The starting design is a nanobody that sits across a largely helical surface of its target, a 4'-phosphopantetheinyl transferase superfamily protein from Alphaproteobacteria. Every structure and outcome here is computed, by assessing modelled interfaces, and none is measured.

Target: MAIAVEACLAALDVGAPTRTKLADLLSPDERARACAFHSEQHRSRYIVRRGRLRELLAQRLGKKPQAIDLTNNAFGKPSLVDGPLCFNLSHSRATALYVMARGVEVGCDIEWRLPELASRRVADWLFSAGERAALDSLQGDAWLEGFFNCWTRKEAVLKGRGRGLSQPFDFDVSLRPGEPATILRGAGGWSLRALEPMPGLHAAIAVQAEDWQLLSSC

Starting design: QVQLQESGGGLVQAGGSLRLSCAASGRTGSIYLNGWFRQAPGKEREFVAAIRASGGATNYADSVKGRFTISRDNAKNTVYLQMNSLKPEDTAVYYCAALVRDLDGLLKTYWGQGTQVTVSS

Predicted complex (target, then binder):
Amino acid sequence: MAIAVEACLAALDVGAPTRTKLADLLSPDERARACAFHSEQHRSRYIVRRGRLRELLAQRLGKKPQAIDLTNNAFGKPSLVDGPLCFNLSHSRATALYVMARGVEVGCDIEWRLPELASRRVADWLFSAGERAALDSLQGDAWLEGFFNCWTRKEAVLKGRGRGLSQPFDFDVSLRPGEPATILRGAGGWSLRALEPMPGLHAAIAVQAEDWQLLSSC
Amino acid sequence: QVQLQESGGGLVQAGGSLRLSCAASGRTGSIYLNGWFRQAPGKEREFVAAIRASGGATNYADSVKGRFTISRDNAKNTVYLQMNSLKPEDTAVYYCAALVRDLDGLLKTYWGQGTQVTVSS
């Protein structure tokens, strides 16, 4: 039986009634965190992002959203205290991506393709030699698309692994526009899927399994 | 908004070791990556090593793999570069760097003032 991985894409800019409803789902710690934001926009998006997370997890766990006990593992990855449900989340501006699966680790990343975020120096920090060489063969819009393909795919794998200093960046993901998303070298036991939910919005999902089915859940 | 201060540089014989430190202050919670770069006389600044602020994954330039180790002490907001099996070619000013991602998603690089490492043959 193929492993099911659920993905949900959500808007973070919502009307006040929805935001208020989601705010009621937050833990005391999350409410304190929300109050610490100085920007109303960032505060509102945090409330919606965390409230929606709790709502989605609650539906799969059969619990009240407020009763879900969230923690970070030793390396800072958000996780549930109990049970086999694994998840990851990412956001870019007003869009969030949630990924959930039972019994396998998952990671995800979502990024708007914004030219001011892309640079050769950032590639030097994050990408492997093979990935940098592939990126160097691209120009203009293709280079920019390749950059965000590589960025989101690398981040999804790294976030899925969630482990400490022993987990090198030294694995290769595919990045060329038009090529399927895959892990070319390293990161054994992980597989990768890319999405473009809207024009210019890069998304990647990494799963600790070779055979799995992507299901939309919202 | 992020300030970086390197220490630990000096003169060392080939084959020796040094440990560089980089203390970060200011809005350190916004740091996405910490890194080390170096610049030898007459050359451009080049990447040496990076570590993610969250999760601790690392990346190294090929010229230093297996010899240099980057690490991070989250409680002290301090990043280290352990440099072993040093070669004269490692002689450079070493710069600590931080890549900060702000709440709008924009990336900005902050630099330290640098610390000299000299490896004599």
């Amino acid at each position: 039986m193929a492993i099911a991985v659920e993905a949900c894409l959500a808007a973070l800019d919502v009307g006040a009634p929805t935001r208020t409803k989601l705010a009621d789902l937050l833990s005391p710690d999350e409410r304190a965190r929300a109050c610490a934001f100085h920007s109303e926009q960032h505060r509102s998006r945090y409330i919606v992002r965390r409230g929606r997370l709790r709502e989605l997890l609650a539906q799969r766990l059969g619990k009240k959203p407020q009763a879900i006990d969230l923690t970070n593992n030793a390396f800072g990855k958000p996780s549930l205290v109990d049970g086999p449900l694994c998840f990851n989340l990412s956001h870019s501006r007003a869009t969030a991506l949630y990924v959930m699966a039972r019994g396998v680790e998952v990671g995800c990343d979502i990024e708007w393709r914004l030219p001011e975020l892309a640079s050769r120096r950032v590639a030097d920090w994050l990408f492997s030699a093979g990935e940098r060489a592939a990126l160097d063969s691209l120009q203009g819009d293709a280079w920019l698309e390749g950059f965000f393909n590589c960025w989101t795919r690398k981040e999804a794998v790294l976030k899925g692994r969630g482990r400490g200093l022993s987990q090198p960046f030294d694995f290769d993901v595919s990045l060329r526009p038009g090529e399927p998303a895959t892990i070319l070298r390293g990161a054994g036991g992980w597989s990768l899927r890319a999405l473009e939910p809207m024009p210019g919005l890069h998304a990647a999902i990494a799963v600790q399994a070779e055979d799995w089915q992507l299901l939309s859940s919202c | 908004q992020v300030q970086l201060q390197e220490s630990g540089g000096g003169l060392v014989q080939a084959g020796g070791s040094l440990r560089l430190s980089c203390a970060a202050s200011g809005r350190t919670g916004s740091i996405y990556l910490n890194g080390w770069f170096r610049q030898a006389p007459g050359k451009e600044r080049e990447f040496v090593a990076a570590i993610r602020a969250s999760g601790g994954a690392t990346n190294y330039a090929d010229s230093v793999k297996g010899r240099f180790t980057i690490s991070r002490d989250n409680a002290k907001n301090t990043v280290y570069l352990q440099m072993n099996s040093l070669k004269p070619e490692d002689t450079a000013v070493y710069y600590c760097a931080a890549l900060v991602r702000d709440l709008d998603g924009l990336l900005k690089t902050y630099w330290g003032q640098g610390t000299q490492v000299t490896v004599s043959s």

Numbering is sequential along each chain, with no antibody scheme. The binder surrounds target W125 with L33 from CDR1, A50 from CDR2, A97 and L99 from CDR3, and framework residues F37 and F47. CDR2 also lies along target F169, while CDR3 forms a salt bridge with target E111 and reaches out to target H42. The starting design serves as the first running best.

The first step makes two CDR3 substitutions, L103K and L106I. Binder L103 rests against target F37 and H42, and L106 against target L117. According to the structural model, the pair leaves binding about the same. Lysine keeps both neighbours, probably through its long hydrocarbon stem, while isoleucine only grazes L117. Neither is kept.

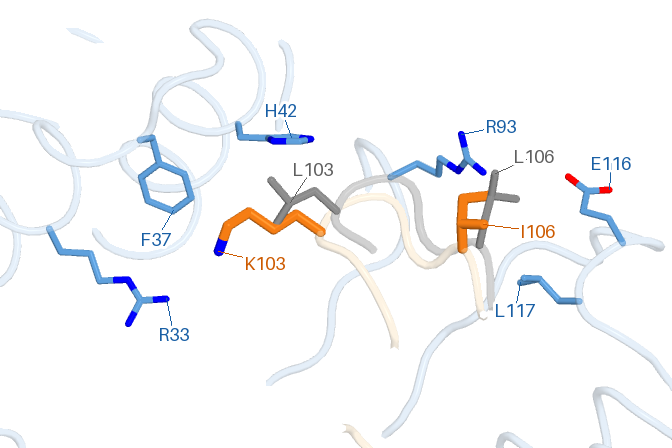
L103K and L106I near target F37, H42 and L117, with old side chains gray, new ones orange and target residues blue. Dashes in these pictures mark polar contacts in a single prediction; the description keeps to bonds found in a majority of the models.

Next, L103E is paired with G56I in CDR2, where the glycine brushes target G164 and L165. Predicted affinity stays about level. Isoleucine reaches target F75, and glutamate still lies against target F37 and H42, adding a backbone hydrogen bond to target H91. Position 103 seems to accept either charge on a long side chain. The running best is unchanged.

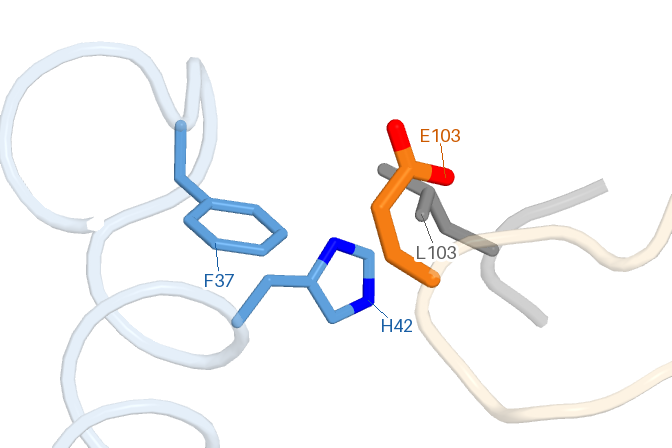
L103E beside target F37 and H42.

L107M alters a CDR3 leucine that touches target L117 and W151. This variant is predicted to bind more tightly, and it becomes the running best. Methionine retains only W151, and nearby binder G105 gains a backbone hydrogen bond to target H91. A flexible, unbranched side chain may let the loop settle better, although contacts are also lost elsewhere and the explanation is uncertain.

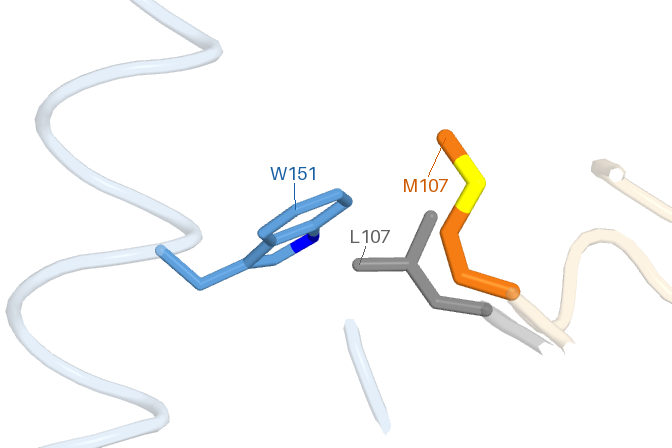
L107M beside target W151, with the old binder overlaid on the new pose.

R101H replaces the CDR3 arginine that forms salt bridges with target D109 and E111. In the model, it decreases binding. Histidine makes no lasting contact with the target. Being shorter and mostly uncharged, it presumably can neither reach nor complement these acidic strand residues, and R101 stays.

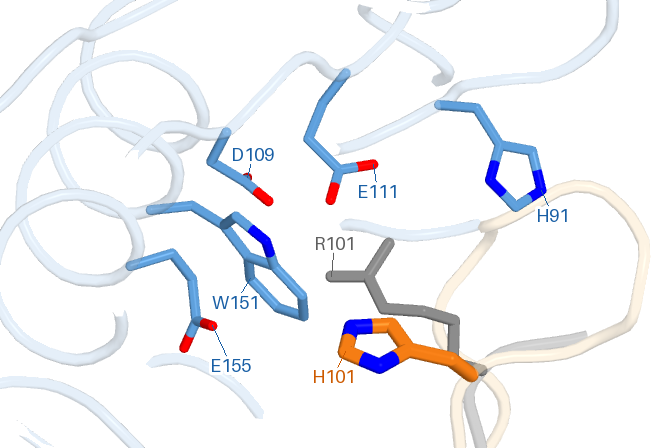
R101H with target H91, D109, E111, W151 and E155.

The following step combines G35D in CDR1 with M107G. Binder G35 lies at the edge of target W125, and M107 rests on target W151. Predicted affinity falls sharply, and the model cannot place the binder reliably, so there are no new contacts to interpret. A charge crowded beside W125, the loss of the methionine side chain, or both could be responsible. The pair is discarded.

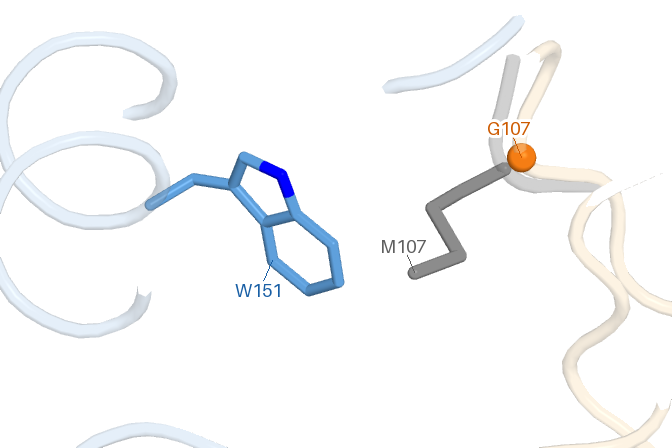
M107G near target W151, with the variant overlaid on the earlier design's pose.

D104S and L106M both fall in CDR3. In the running best, D104 hydrogen-bonds to target H42, forms a salt bridge with target R45, and holds target R93 by packing and a backbone hydrogen bond. Binder L106 touches target R93, L114 and L117. The variant is expected to bind less tightly and is dropped. The pose shifts, serine loses its grip on the target, and methionine lies against target E116 and L117. Losing the aspartate's polar network is a plausible cause, though the two substitutions are not separated.

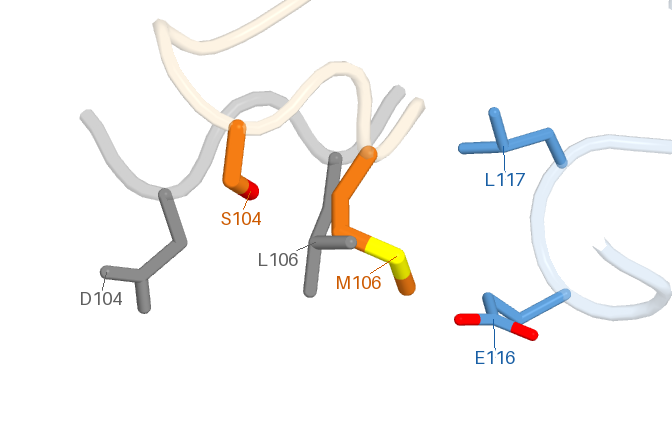
D104S and L106M with target E116 and L117, the old binder overlaid on the new pose.

G55S and G105Q replace two glycines. G55, in CDR2, skims target F75 and G164, while G105, in CDR3, bonds through its backbone to target H91. According to the model, the pair weakens binding. Serine gains a backbone hydrogen bond to target L165, but binder positions 103 and 105 both lose theirs to H91. CDR3 may need glycine's conformational freedom to approach that strand. Both glycines remain.

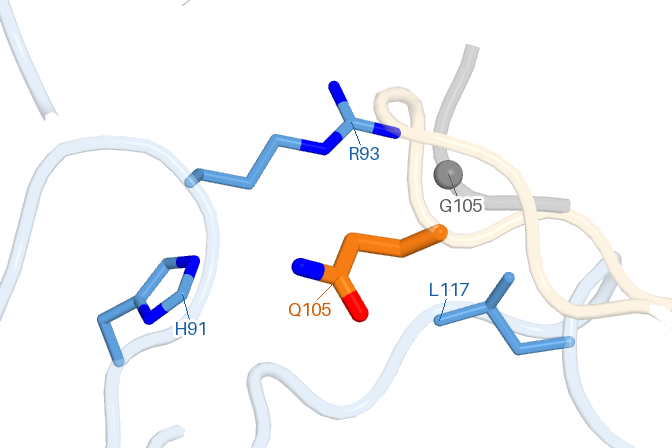
G105Q near target H91, R93 and L117, with the old binder overlaid on the new pose.

Now G35E is tried with S54R in CDR2. The old residues make only glancing contact, G35 with target W125 and S54 with target F75. Computed affinity falls, and the pair is set aside. Glutamate forms a salt bridge with target R121 and a hydrogen bond to W125, and arginine bonds to the backbone of F75. However, the pose shifts, parting binder L33 from target L126 and binder F37 from W125. The new polar bonds apparently do not repay the disturbed packing.

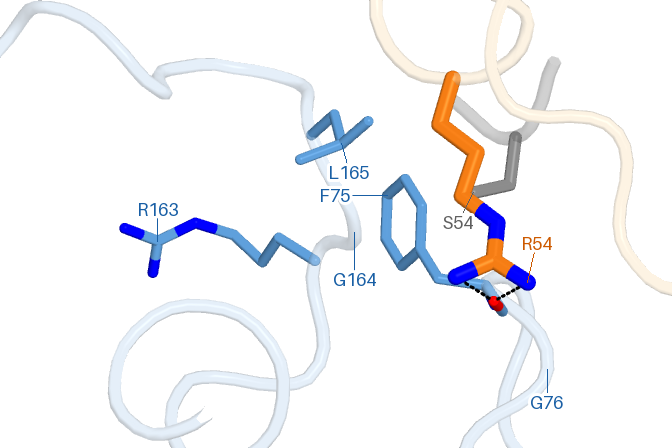
S54R with target F75, G76, R163, G164 and L165.

L33S shortens the CDR1 leucine that lies against target W125 and L126. The variant is predicted to bind about as tightly as the running best. Serine still touches W125 and now hydrogen-bonds to it, but the pose shifts and binder D104 loses its salt bridge with target R45. Gains and losses seem to cancel, and the substitution is not adopted at this step.

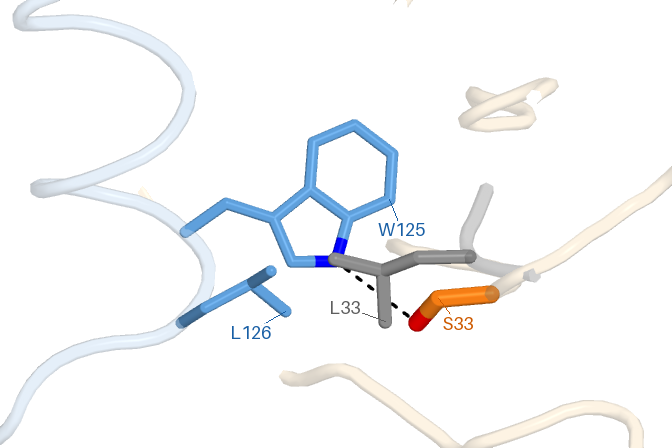
L33S beside target W125 and L126.

Y32N in CDR1 comes with L99K in CDR3. Binder Y32 lies against target E155 and hydrogen-bonds to it, while L99 contacts target W125 and W151. In the model, the pair decreases binding and is not kept. Asparagine scarcely reaches E155. Lysine keeps both tryptophans as neighbours but brings a charge into a nonpolar setting, so either substitution could account for the loss.

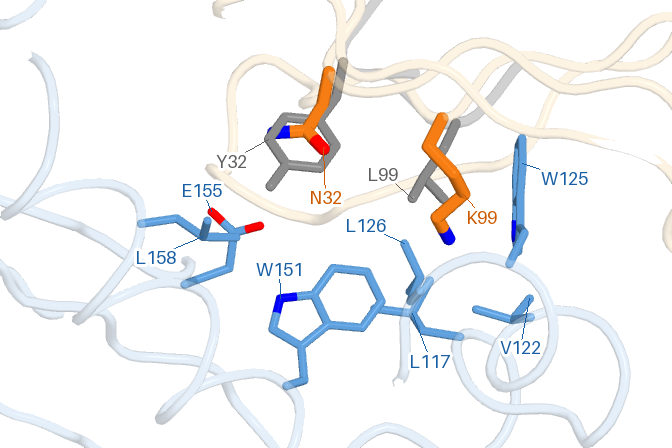
Y32N and L99K with target W125, L126, W151 and E155.

The next step pairs L33V with D104S. Binder L33 contacts target W125 and L126, and D104 holds target H42, R45 and R93. Predicted affinity falls, leaving the running best in place. Valine preserves the leucine's contacts, whereas serine keeps only a faint touch on H42. Both variants carrying D104S fare worse, which points toward the aspartate without isolating it.

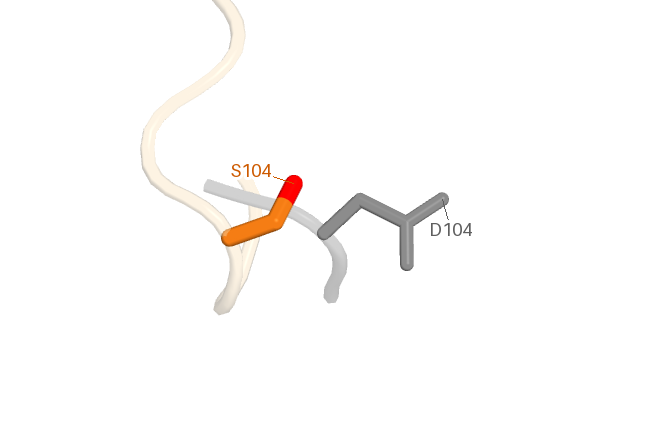
D104S with the old binder overlaid on the new pose and no target residue close enough to be drawn.

N34M in CDR1 is combined with R52W in CDR2. Binder N34 has no persistent target contact, and R52 now only grazes target L158 and G164. This variant is expected to bind more tightly, and it becomes the running best. Tryptophan settles against target P168 and F169, while methionine just reaches target W125. A broad aromatic ring suits a proline and phenylalanine surface and is the likelier contributor, but neither substitution is tested alone.

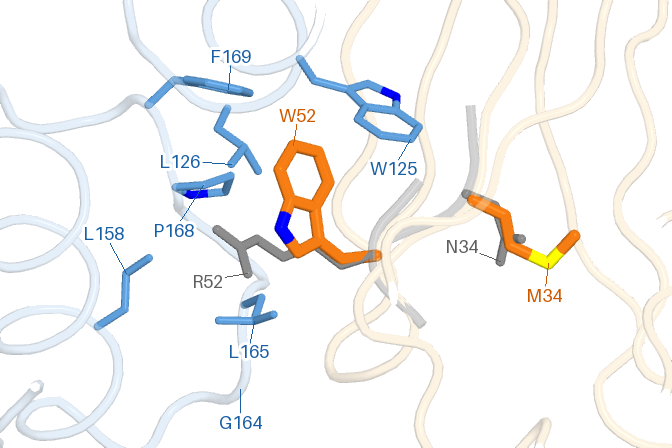
R52W and N34M with target W125, L126, P168 and F169.

D102E and L106P return to CDR3, where D102 makes no regular target contact and L106 touches target R93, L114 and L117. According to the model, the pair greatly decreases binding. Glutamate finds no partner, proline retains only L117, and binder D104 loses its hydrogen bonds to target H42 and R93. Proline's constrained backbone may distort the loop. Neither substitution is carried forward.

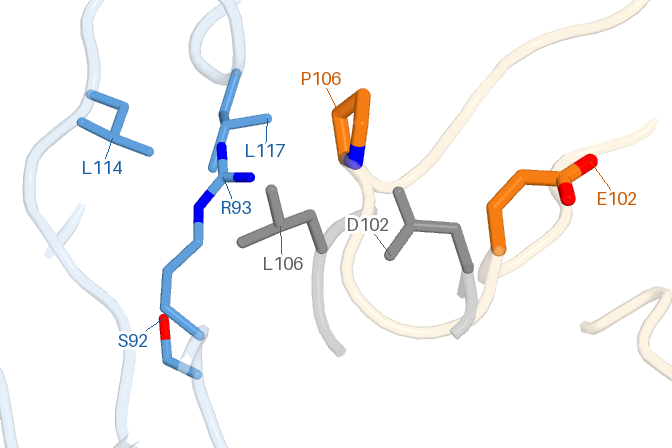
D102E and L106P with target S92, R93, L114 and L117.

L106P is then tried with L103D, replacing a leucine that rests on target F37 and H42 and bonds through its backbone to target H91. Predicted affinity drops steeply, and the pair is rejected. Aspartate trades those contacts for a salt bridge with target R33, proline hardly meets target L117, and binder D104 loses the same hydrogen bonds as before. The repeated pattern implicates proline, though the short aspartate may add to the damage.

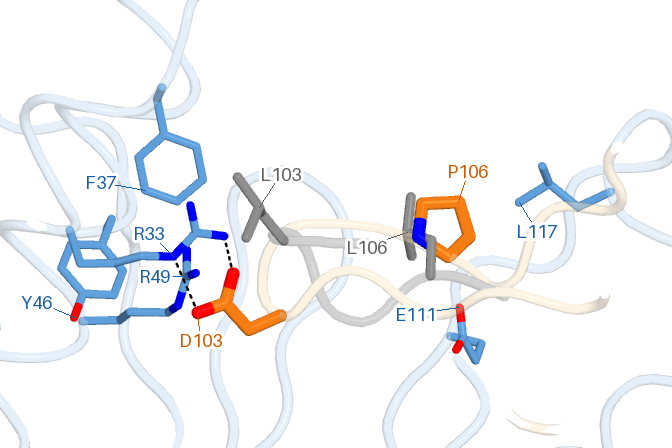
L103D and L106P with target R33, F37 and L117, the old binder overlaid on the new pose.

I31T and L33S both sit in CDR1. Binder I31 does not engage the target, and L33 now contacts only target W125. The variant is predicted to bind more tightly and becomes the running best. Threonine also stays clear of the target, while serine touches W125 and hydrogen-bonds to it. Binder A50 and W52 gain contact with W125 too. Since L33S alone made little difference earlier, the smaller side chain may help by making room for W52, although a contribution from I31T cannot be excluded.

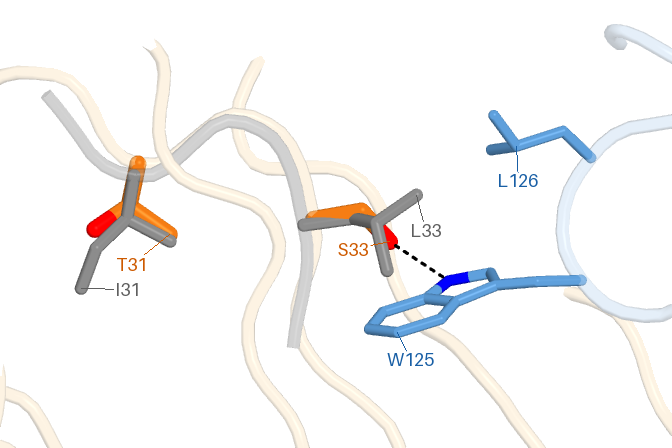
I31T and L33S with target W125 and L126.

L99G removes the CDR3 side chain that lies against target W125 and L126. In the model, this weakens binding. Glycine scarcely contacts W125, binder A50 loses that residue, and binder Y32 loses its hold on target E155. The leucine probably both fills space and supports its neighbours, and it is retained.

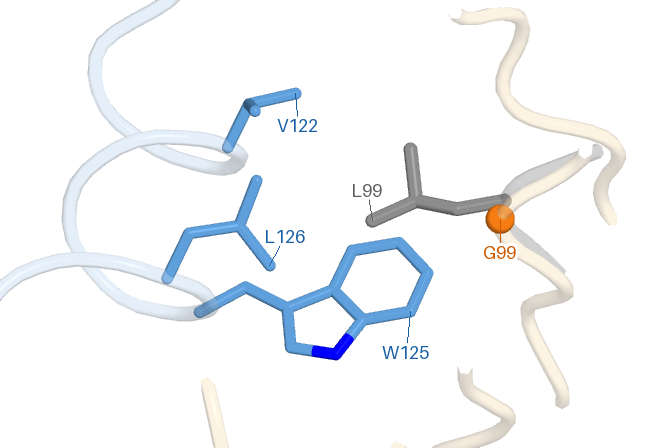
L99G with target V122, W125 and L126.

L99R and L106E put charges in place of two CDR3 leucines, the first touching target W125 and L126, the second target L114 and L117. Computed affinity falls sharply, and neither is kept. The pose shifts, with arginine lying among target W125, L126 and W151. Glutamate leaves the target's leucines, bonds to target S90 and K159, and ends up close to the acidic target D109 and E111. Charge repulsion and a poorly accommodated arginine could each outweigh the new bonds.

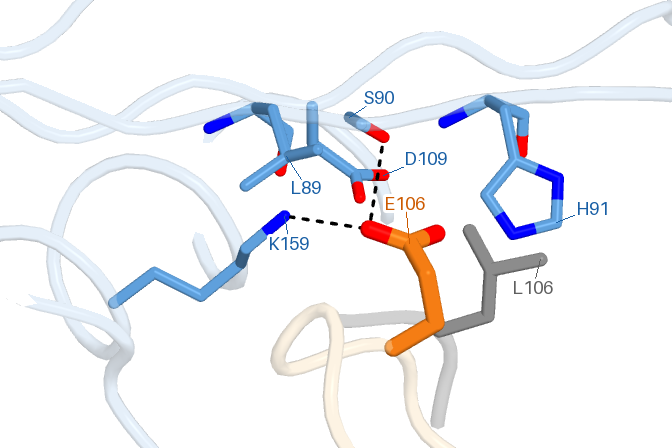
L106E with target S90, H91, D109 and K159, the old binder overlaid on the new pose.

N59D changes a CDR2 asparagine that rests against target F169. The variant is expected to bind less tightly, so N59 stays. Aspartate makes no sustained contact with the target. Its shape is nearly the same, which suggests that the negative charge is unwelcome beside the aromatic ring and the nearby target D124.

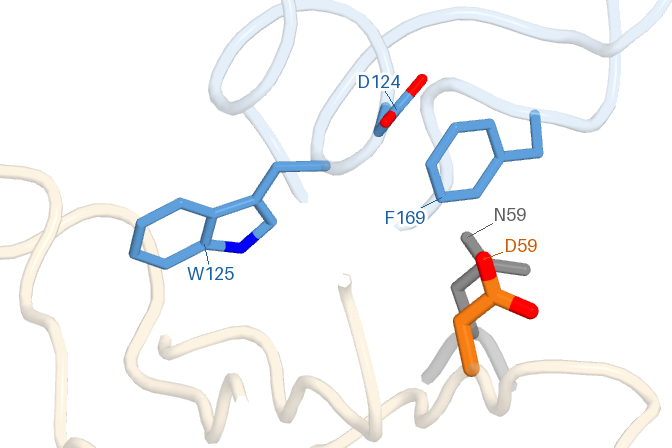
N59D with target D124, W125 and F169.

The best design overall carries I31T, L33S, N34M, R52W and L107M. It is predicted to bind far better than the starting design, and its interface is modelled with confidence.

Final design: QVQLQESGGGLVQAGGSLRLSCAASGRTGSTYSMGWFRQAPGKEREFVAAIWASGGATNYADSVKGRFTISRDNAKNTVYLQMNSLKPEDTAVYYCAALVRDLDGLMKTYWGQGTQVTVSS

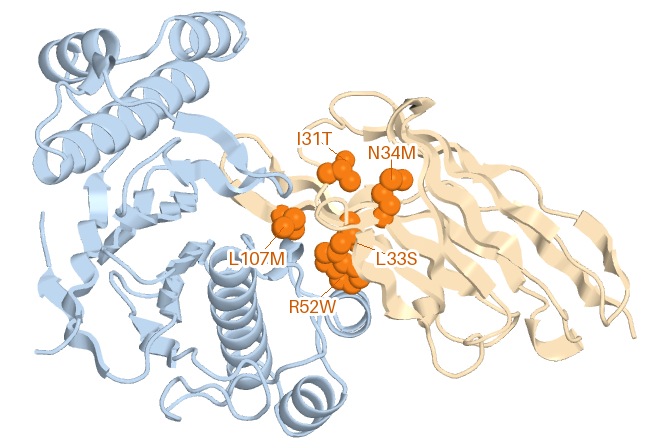
The whole final complex, with the target pale blue, the binder pale orange and side chains that differ from the start as orange spheres.

The predictions favor a binder that encloses target W125 in mostly nonpolar side chains, including binder F37, F47, A50 and L99. Tryptophan at binder position 52 extends that surface to target P168 and F169, with a small hydrogen-bonding serine at 33 and a neutral asparagine at 59. Methionine at 107 suits target W151, leucine at 106 covers target L114 and L117, and tyrosine at 32 reaches target E155.

Charge is favored where it has well-placed partners: arginine at binder position 101 for target D109 and E111, and aspartate at 104 for target H42 and R45. Position 103 tolerates long side chains of either charge, while glycine at 105 appears to keep the backbone close to target H91. The predictions argue against shortening binder R101 or L99 and against a negative charge at 59. On the less direct evidence of paired substitutions, they also disfavor acids at 35, positive charge at 99, serine at 104, and proline or glutamate at 106. Throughout, a new salt bridge is a poor trade for the packing that holds the binder in place.